An antibody Fv against the LeuA allosteric domain

The target is the allosteric (dimerisation) domain of a protein annotated as 2-isopropylmalate synthase LeuA, from a Gemmatimonadaceae bacterium. Its site spans neighbouring helices, a short piece of strand and adjoining loops, mixing nonpolar and charged side chains.

Target sequence: MTVRAGSETYTGEASGVETSRARGELAATAAVRALAPLLADGVSLGFESCTSVNAADRDFAFVVVSGRSGRETTVLSGSCEVRDSLETAAVLAVLDATERWMERGGAR

Starting antibody: VH: EVQLLESGGGLVQPGGSLRLSCAASGFTFSFYPMNWVRQAPGKGLEWVSSIVNGGGSTYYADSLKGRFTISRDNSKNTLYLQMNSLRAEDTAVYYCARNFLTRNIIWGQGTLVTVSS VL: QSVLTQPPSASGTPGQRVTISCTGTSSDDDDILIVSWYQQLPGTAPKLLIYGNSYRSSGVPNRFSGSKSGTSASLAISGLRSEDFADYYCGTYDSSLMGLVFGGGTRLEIK

The predicted pose of the binder on its target:
């Protein structure tokens, strides 16, 4: 994901796990960007992290995003069981976190 | 239970106007973008329009731009579609739909609009 | 700019398995295709069966399943029953349009 002129790449020790995580992060970021035009004025969402978590012999996408409403910033998390791909689960995890925040009135 | 109930359909002559309404209940209407989707007799589903949760931005299928106006009144939990300059090809069942990107689309029952002389 | 292509019809016999395809096209390598499947019984509104390519909506029987490979998604119905006669639509959200896109629909017929 990150490449700098004049230095060696530093996200690029490609392992299966690291490559999968990079794709999950890109998918979650895309979901945040797709949500932005749907949010009320003065409300914004920022991507922070996406990781894969194994629990009960199941894999989950776990995302952290930040929600801003006025001067308040809230850390949000969402999850979704991985079935067809980490990318799909990451998108759905962002939607999980965002919908819960909106329903609780966090997105004034 | 989440419910969407459309009304305002009927028979109208070409060139006429209709205003459709969709009453929402069972969820916090003001937090969701909303859509109109139509289906001509014997045909498939066609997206018509969408509106953001606050009502500030609206989007339309290219073929319908300029003739139809989507709006919402969040204090009344109601979505609207103003249809002007109606044509025979606008004959369809019009559905109200709640969509959160790719997640949990909820459909209304539909209201029939017939444009015929 | 998304286009979703479905076969106009499919058929099967009661108790058997049928698969309905939904093939998408995308102009961007970074696009993520995420498909929902809808069942429309005659004279009724569409009903969500599958979201996120493979997740069943609440109350949808296990005999309905979804999958995706590349730009192609599939709805599979096993143990076909007479009530499964319906039209089936795939759909997705297109962020460039800020709107919904649907396949042309597949009419499932029992032989």
């Amino acid at each position: 994901m990150t490449v700098r002129a004049g230095s060696e790449t530093y996200t690029g020790e490609a392992s299966g796990v690291e490559t999968s995580r990079a794709r999950g992060e890109l998918a979650a970021t895309a979901a945040v960007r797709a949500l932005a035009p749907l949010l009320a004025d003065g409300v914004s969402l920022g991507f922070e992290s996406c990781t894969s978590v194994n629990a009960a012999d199941r894999d989950f996408a776990f995302v952290v995003v930040s929600g801003r409403s006025g001067r308040e910033t809230t850390v949000l998390s969402g999850s979704c069981e991985v079935r067809d791909s980490l990318e799909t689960a990451a998108v759905l995890a962002v939607l999980d976190a965002t919908e819960r925040w909106m329903e609780r009135g966090g997105a004034r | 239970e989440v419910q969407l109930l459309e009304s305002g359909g009927g028979l109208v002559q070409p060139g006429g106007s209709l205003r459709l309404s969709c009453a929402a209940s069972g969820f916090t209407f003001s937090f969701y973008p909303m859509n109109w989707v139509r289906q001509a007799p014997g045909k498939g589903l066609e997206w018509v329009s969408s509106i953001v949760n606050g009502g500030g931005s609206t989007y339309y299928a290219d073929s319908l731009k300029g003739r139809f106006t989507i709006s919402r009144d969040n204090s009344k939990n109601t979505l609207y579609l103003q249809m002007n300059s109606l044509r025979a090809e606008d004959t369809a069942v019009y559905y109200c739909a709640r969509n959160f990107l790719t997640r949990n689309i909820i459909w209304g029952q539909g209201t029939l609009v017939t444009v015929s002389s | 700019q998304s286009v979703l292509t479905q076969p106009p019809s499919a058929s099967g016999t009661p108790g058997q398995r049928v698969t309905i395809s939904c093939t998408g096209t995308s102009s961007d390598d970074d696009d993520i295709l995420i498909v929902s499947w809808y069942q429309q019984l005659p004279g009724t509104a569409p009903k969500l069966l599958i979201y996120g390519n493979s997740y069943r909506s609440s109350g949808v029987p296990n005999r309905f399943s979804g999958s995706k490979s590349g730009t192609s998604a599939s709805l599979a119905i096993s143990g076909l029953r007479s009530e499964d006669f319906a039209d089936y639509y795939c759909g997705t959200y297109d962020s460039s349009l800020m709107g919904l896109v649907f396949g042309g629909g597949t009419r499932l017929e029992i032989k």

Numbering runs sequentially along each chain. Every structure here is predicted, and every verdict on binding comes from scoring those models rather than from measurement. Each design is compared with the baseline, the best design so far, which changes only when a design improves on it.

Leucine in place of heavy-chain Tyr32 leaves the score about level. The tyrosine hydrogen-bonds to target Glu99, whereas leucine lies against target Met102 and Glu103. The new packing may compensate for the missing bond.

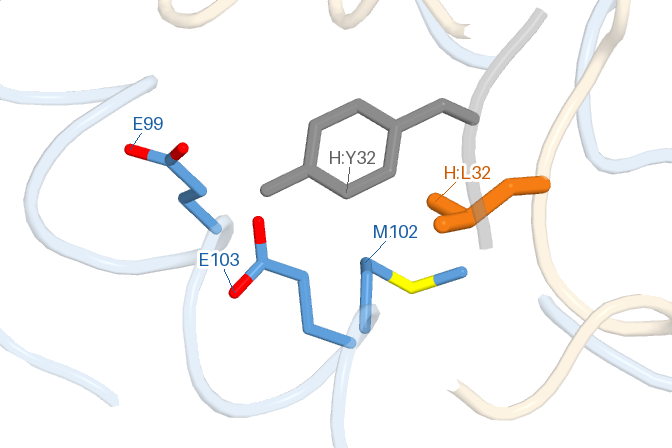
Leucine in place of heavy-chain Tyr32 near target Glu99, Met102 and Glu103, with the old side chain gray, the new one orange and the target blue. The close-ups each come from a single predicted structure, whose polar contacts are dashed; the text counts only contacts that most of the models share.

Asparagine in place of heavy-chain Phe100, with tyrosine in place of light-chain Asn53, makes no appreciable predicted difference. The phenylalanine covers target Leu35, Leu95, Thr98, Glu99 and Met102, a patch that asparagine only grazes. Tyr53 also gives up hydrogen bonds to target Asp84 and Thr88. A new salt bridge from light-chain Asp31 to target Arg4 may offset something, but the contacts do not readily explain the tie.

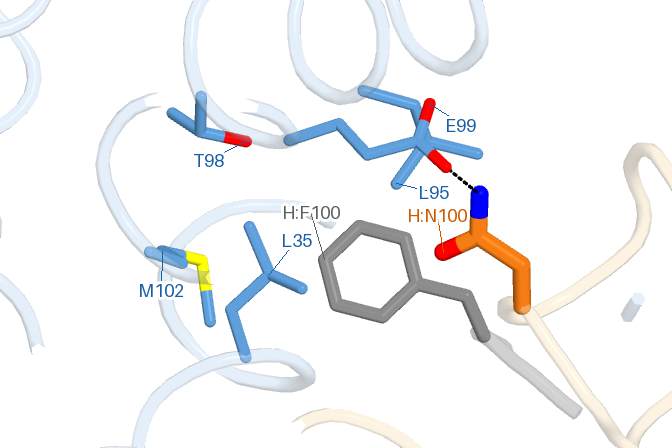
Asparagine in place of heavy-chain Phe100, with target Leu35, Leu95, Thr98, Glu99 and Met102.

Leucine in place of light-chain Ile32 and tryptophan in place of light-chain Tyr93 bring a predicted gain, and both enter the baseline. Position 32 shifts from target Ala27 to Glu87 and forms a backbone hydrogen bond with target Val3. Where Tyr93 hardly reaches target Leu38, the larger tryptophan rests on Leu38 and Met1, and its backbone bonds to that of target Thr2. Better coverage of nonpolar surface may contribute, though neither mutation can be credited alone.

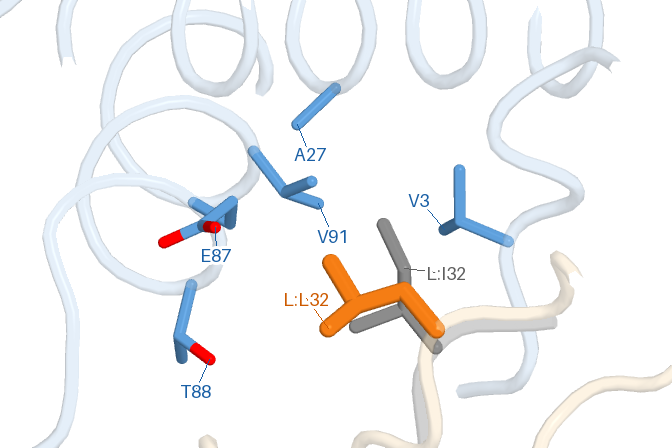
Leucine in place of light-chain Ile32, with target Val3, Ala27, Glu87, Thr88 and Val91.

With histidine in place of heavy-chain Tyr59 and proline in place of light-chain Tyr55, the design is inferior by the score. Tyr59 has only a glancing contact with target Pro37 to lose. Tyr55, however, lies against target Cys80, Arg83 and Leu92 and hydrogen-bonds to the Glu81 backbone, and proline retains almost none of this. Removing that ring is the likelier cause, although the pair is not separated.

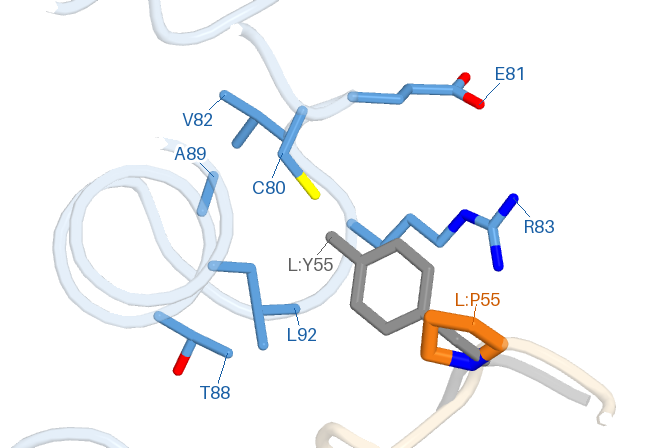
Proline in place of light-chain Tyr55, with target Cys80, Glu81, Arg83 and Leu92.

Arginine in place of heavy-chain Gly55, together with phenylalanine in place of light-chain Met98, is superior by the score and becomes the baseline. The glycine has no lasting contact, while arginine reaches target Asp41 in a salt bridge. Phenylalanine keeps methionine's partners, target Pro37 and Leu38, but offers them a flat, rigid face. Either change could help, as could a new hydrogen bond from heavy-chain Thr28 to target Glu103.

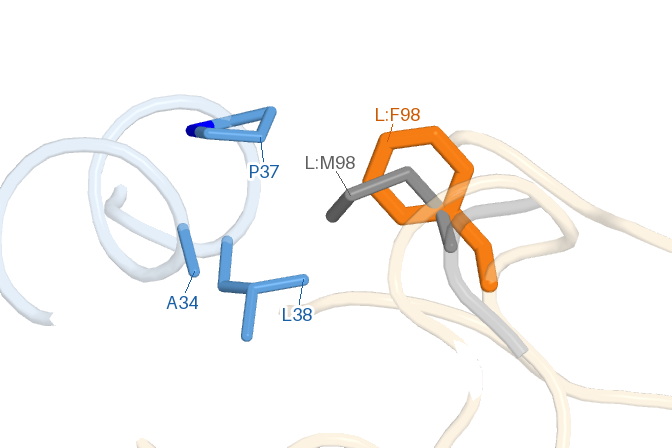
Phenylalanine in place of light-chain Met98, with target Ala34, Pro37 and Leu38.

Glycine in place of light-chain Asp30 is neutral by the score. The aspartate makes no persistent contact, and glycine merely brushes target Ala5 and Gly6, so the position appears peripheral.

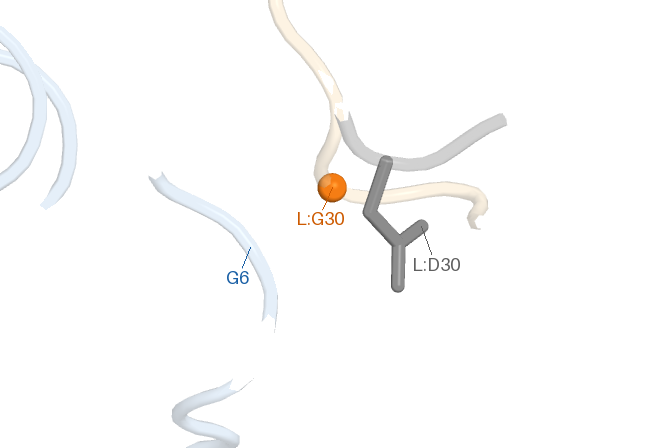
Glycine in place of light-chain Asp30, near target Gly6.

Arginine in place of heavy-chain Phe100 causes a large predicted loss. It forms a salt bridge with target Glu99 but abandons the ring's packing on target Leu35, Leu95 and Thr98. Heavy-chain Thr28 and Tyr32 also lose their hydrogen bonds to the target. Since the earlier asparagine design holds level, loss of the ring may not be the whole explanation. A long, charged side chain probably fits this largely nonpolar patch poorly and unsettles its neighbours.

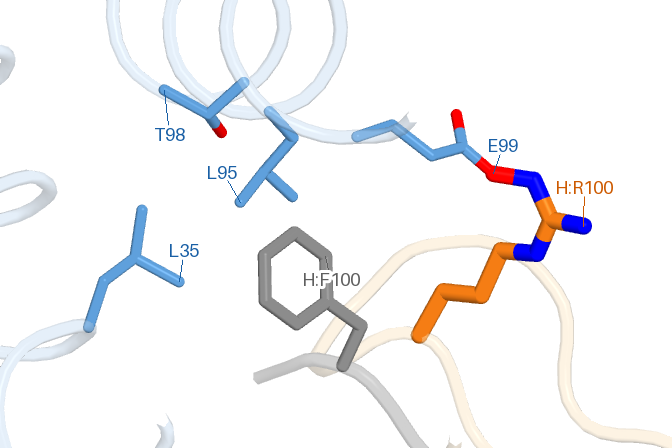
Arginine in place of heavy-chain Phe100, with target Leu35, Leu95, Thr98 and Glu99.

Combining arginine in place of heavy-chain Phe100 with glycine in place of light-chain Asp30 is likewise far inferior by the score. The arginine now pairs with both target Glu99 and Glu103, again leaving the leucines, while the glycine skims target Val3 and Arg4. Because the glycine is neutral alone, the arginine is the probable cause, despite its additional salt bridge.

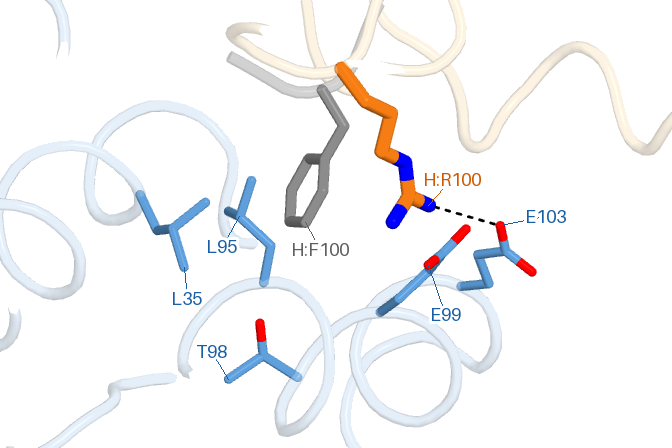
Arginine in place of heavy-chain Phe100, with target Leu35, Leu95, Thr98, Glu99 and Glu103.

A large predicted loss follows from arginine in place of heavy-chain Leu101. The leucine nestles among target Ala34, Leu35, Leu38 and Leu95. Arginine keeps Ala34 and Leu95 and hydrogen-bonds to the Ala34 backbone, but loses the other two leucines. Heavy-chain Arg103 and Asn104 also let go of target Glu99. One hydrogen bond is probably poor payment for bringing a charge into this hydrophobic cluster.

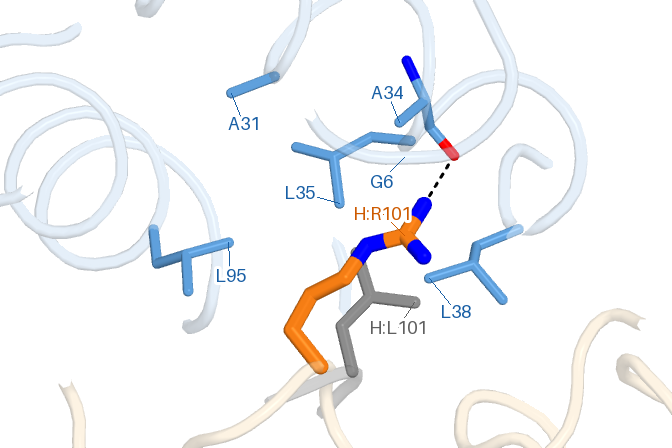
Arginine in place of heavy-chain Leu101, with target Ala34, Leu35, Leu38 and Leu95.

Lysine in place of heavy-chain Arg55 and serine in place of light-chain Gly52 give neither a predicted gain nor a loss. Lysine remains positive but scarcely meets target Asp41, so the salt bridge lapses. Serine settles against target Leu92, which glycine only approaches, while light-chain Tyr55 loses several contacts, including that leucine. These exchanges may roughly cancel.

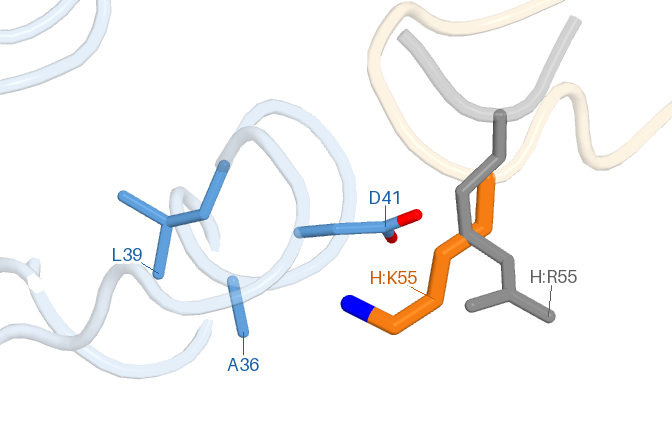
Lysine in place of heavy-chain Arg55, with target Ala36, Leu39 and Asp41.

Proline in place of heavy-chain Gly54 yields a predicted gain and joins the baseline. Glycine only skirts target Ala40, whereas the proline ring presses against target Leu38 and Leu39. Next door, heavy-chain Arg55 acquires hydrogen bonds to the backbone of target Pro37 and Leu39. Proline plausibly both adds nonpolar surface and restrains the loop in a useful shape, outweighing the loss of the salt bridge between heavy-chain Arg103 and target Glu99.

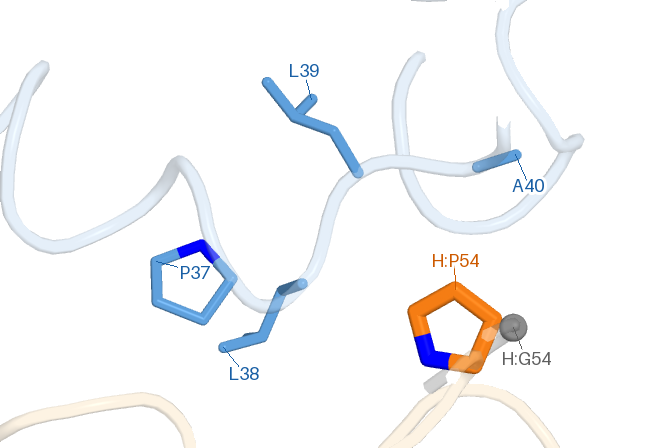
Proline in place of heavy-chain Gly54, with target Pro37, Leu38, Leu39 and Ala40.

The score is essentially unchanged by phenylalanine in place of light-chain Tyr55. Without the hydroxyl, the hydrogen bond to the backbone of target Glu81 disappears, but the ring still lies against target Cys80, Arg83 and Leu92 and now packs against Glu81. Read beside the proline design, this suggests that the ring matters more than the bond.

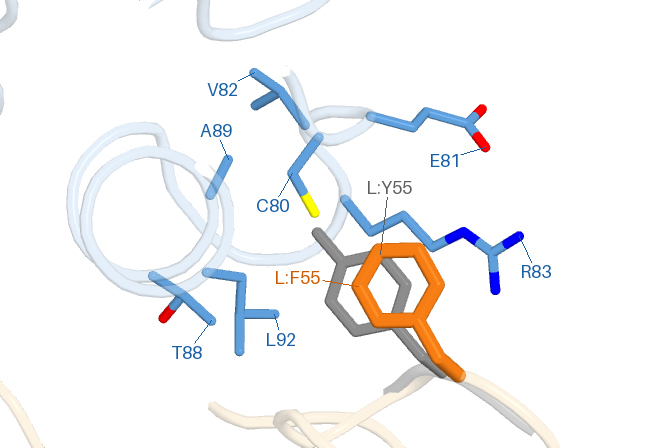
Phenylalanine in place of light-chain Tyr55, with target Cys80, Glu81, Arg83 and Leu92.

Methionine in place of heavy-chain Phe31, with glycine in place of light-chain Ser54, produces a predicted loss. The phenylalanine spans target Leu38, Met102 and Glu103. Methionine keeps Met102 but otherwise turns to Ala107 and Arg108 at the target's tail, and heavy-chain Thr28 loses its hold on Glu103. Light-chain position 54 has only faint contact near target Arg83 either way, so the missing ring is the more plausible, though unproven, cause.

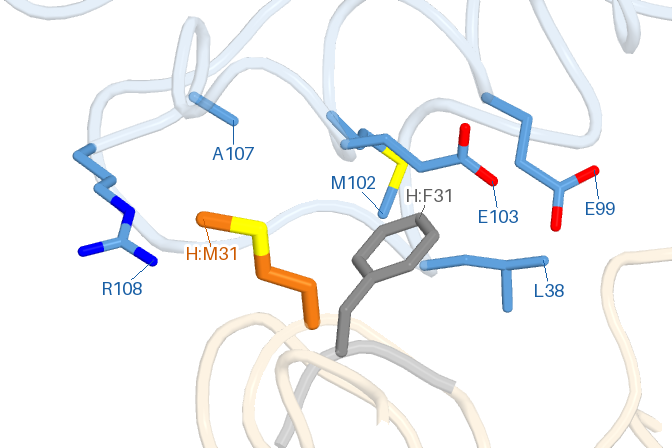
Methionine in place of heavy-chain Phe31, with target Leu38, Met102, Glu103, Ala107 and Arg108.

Asparagine in place of heavy-chain Tyr32 is inferior by the score. Tyrosine both packs against target Glu99 and hydrogen-bonds to it, while the shorter asparagine makes only slight contact with target Glu103. Heavy-chain Thr28 loses Glu103, and heavy-chain Phe31 slips off target Leu38. As leucine is tolerated here on an earlier baseline, the position seems to need nonpolar bulk more than hydrogen-bonding ability.

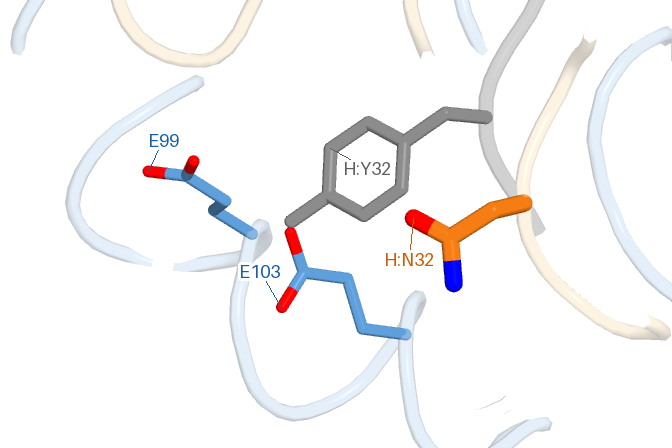
Asparagine in place of heavy-chain Tyr32, with target Glu99 and Glu103.

Threonine in place of heavy-chain Val52 scores about the same as the baseline. Both side chains rest on target Leu38, and although nearby contacts rearrange, their similar branched shapes probably let one stand in for the other.

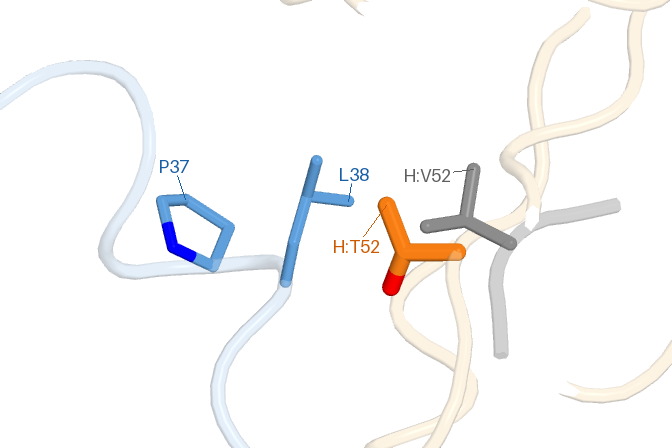
Threonine in place of heavy-chain Val52, with target Pro37 and Leu38.

Tyrosine in place of light-chain Gly52 results in a predicted loss. Glycine sits lightly by target Asp84, Thr88 and Leu92, and tyrosine adds packing on target Val91 and Leu92. Elsewhere, however, heavy-chain Phe31 and Val52 lose target Leu38, and heavy-chain Leu101 loses target Ala34. Given that the serine design holds level, the bulky ring may shift the antibody enough to loosen these contacts.

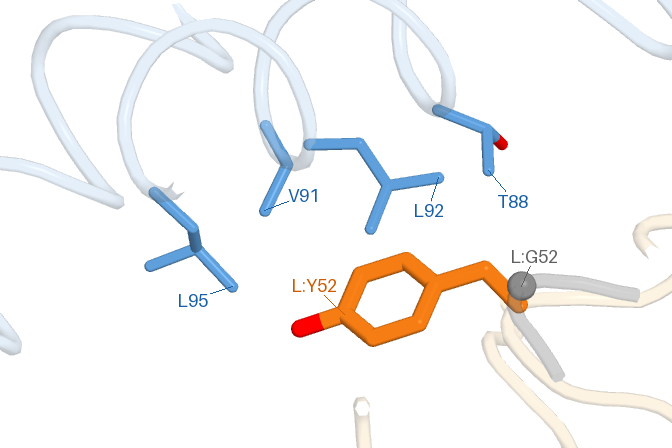
Tyrosine in place of light-chain Gly52, with target Thr88, Val91, Leu92 and Leu95.

The best design overall carries heavy-chain Pro54 and Arg55 with light-chain Leu32, Trp93 and Phe98. It is far superior to the starting antibody by the score, and its interface is predicted with confidence, although the earlier contacts of Trp93 and those with the target's N-terminus do not feature in it.

Final sequence: VH: EVQLLESGGGLVQPGGSLRLSCAASGFTFSFYPMNWVRQAPGKGLEWVSSIVNPRGSTYYADSLKGRFTISRDNSKNTLYLQMNSLRAEDTAVYYCARNFLTRNIIWGQGTLVTVSS VL: QSVLTQPPSASGTPGQRVTISCTGTSSDDDDLLIVSWYQQLPGTAPKLLIYGNSYRSSGVPNRFSGSKSGTSASLAISGLRSEDFADYYCGTWDSSLFGLVFGGGTRLEIK

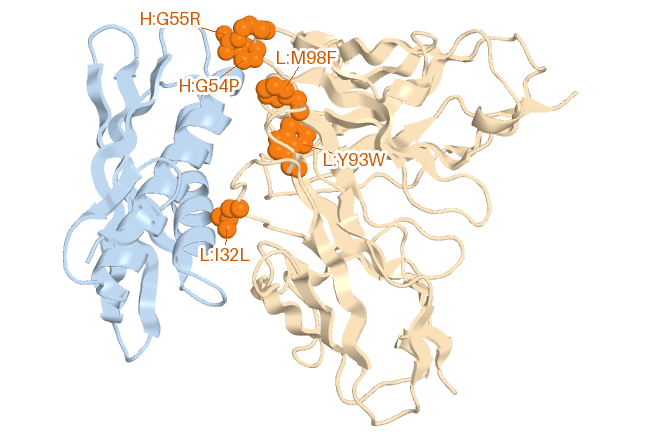
The final complex, with the target pale blue, the antibody pale orange and the side chains that differ from the start as orange spheres.

The predictions favor a nonpolar centre over target Leu35, Leu38 and Leu95, supplied by heavy-chain Phe100 and Leu101. Around target Leu38 they favor proline at heavy-chain 54, a small branched residue at heavy-chain 52 and, less certainly, a ring at heavy-chain 31. Heavy-chain 32 appears to need a substantial side chain beside the helix bearing target Glu99. Light-chain 55 suits an aromatic ring against target Cys80, Arg83 and Leu92, with the hydroxyl optional. Heavy-chain Arg55, facing target Asp41, and light-chain Leu32, Trp93 and Phe98 are supported only in pairs.

The models argue against arginine at heavy-chain 100 or 101, even when it makes new polar bonds, against asparagine at heavy-chain 32, and against a bulky ring at light-chain 52. For predicted binding to this target, close nonpolar fit belongs in the middle of the site, with charged contacts kept to its rim.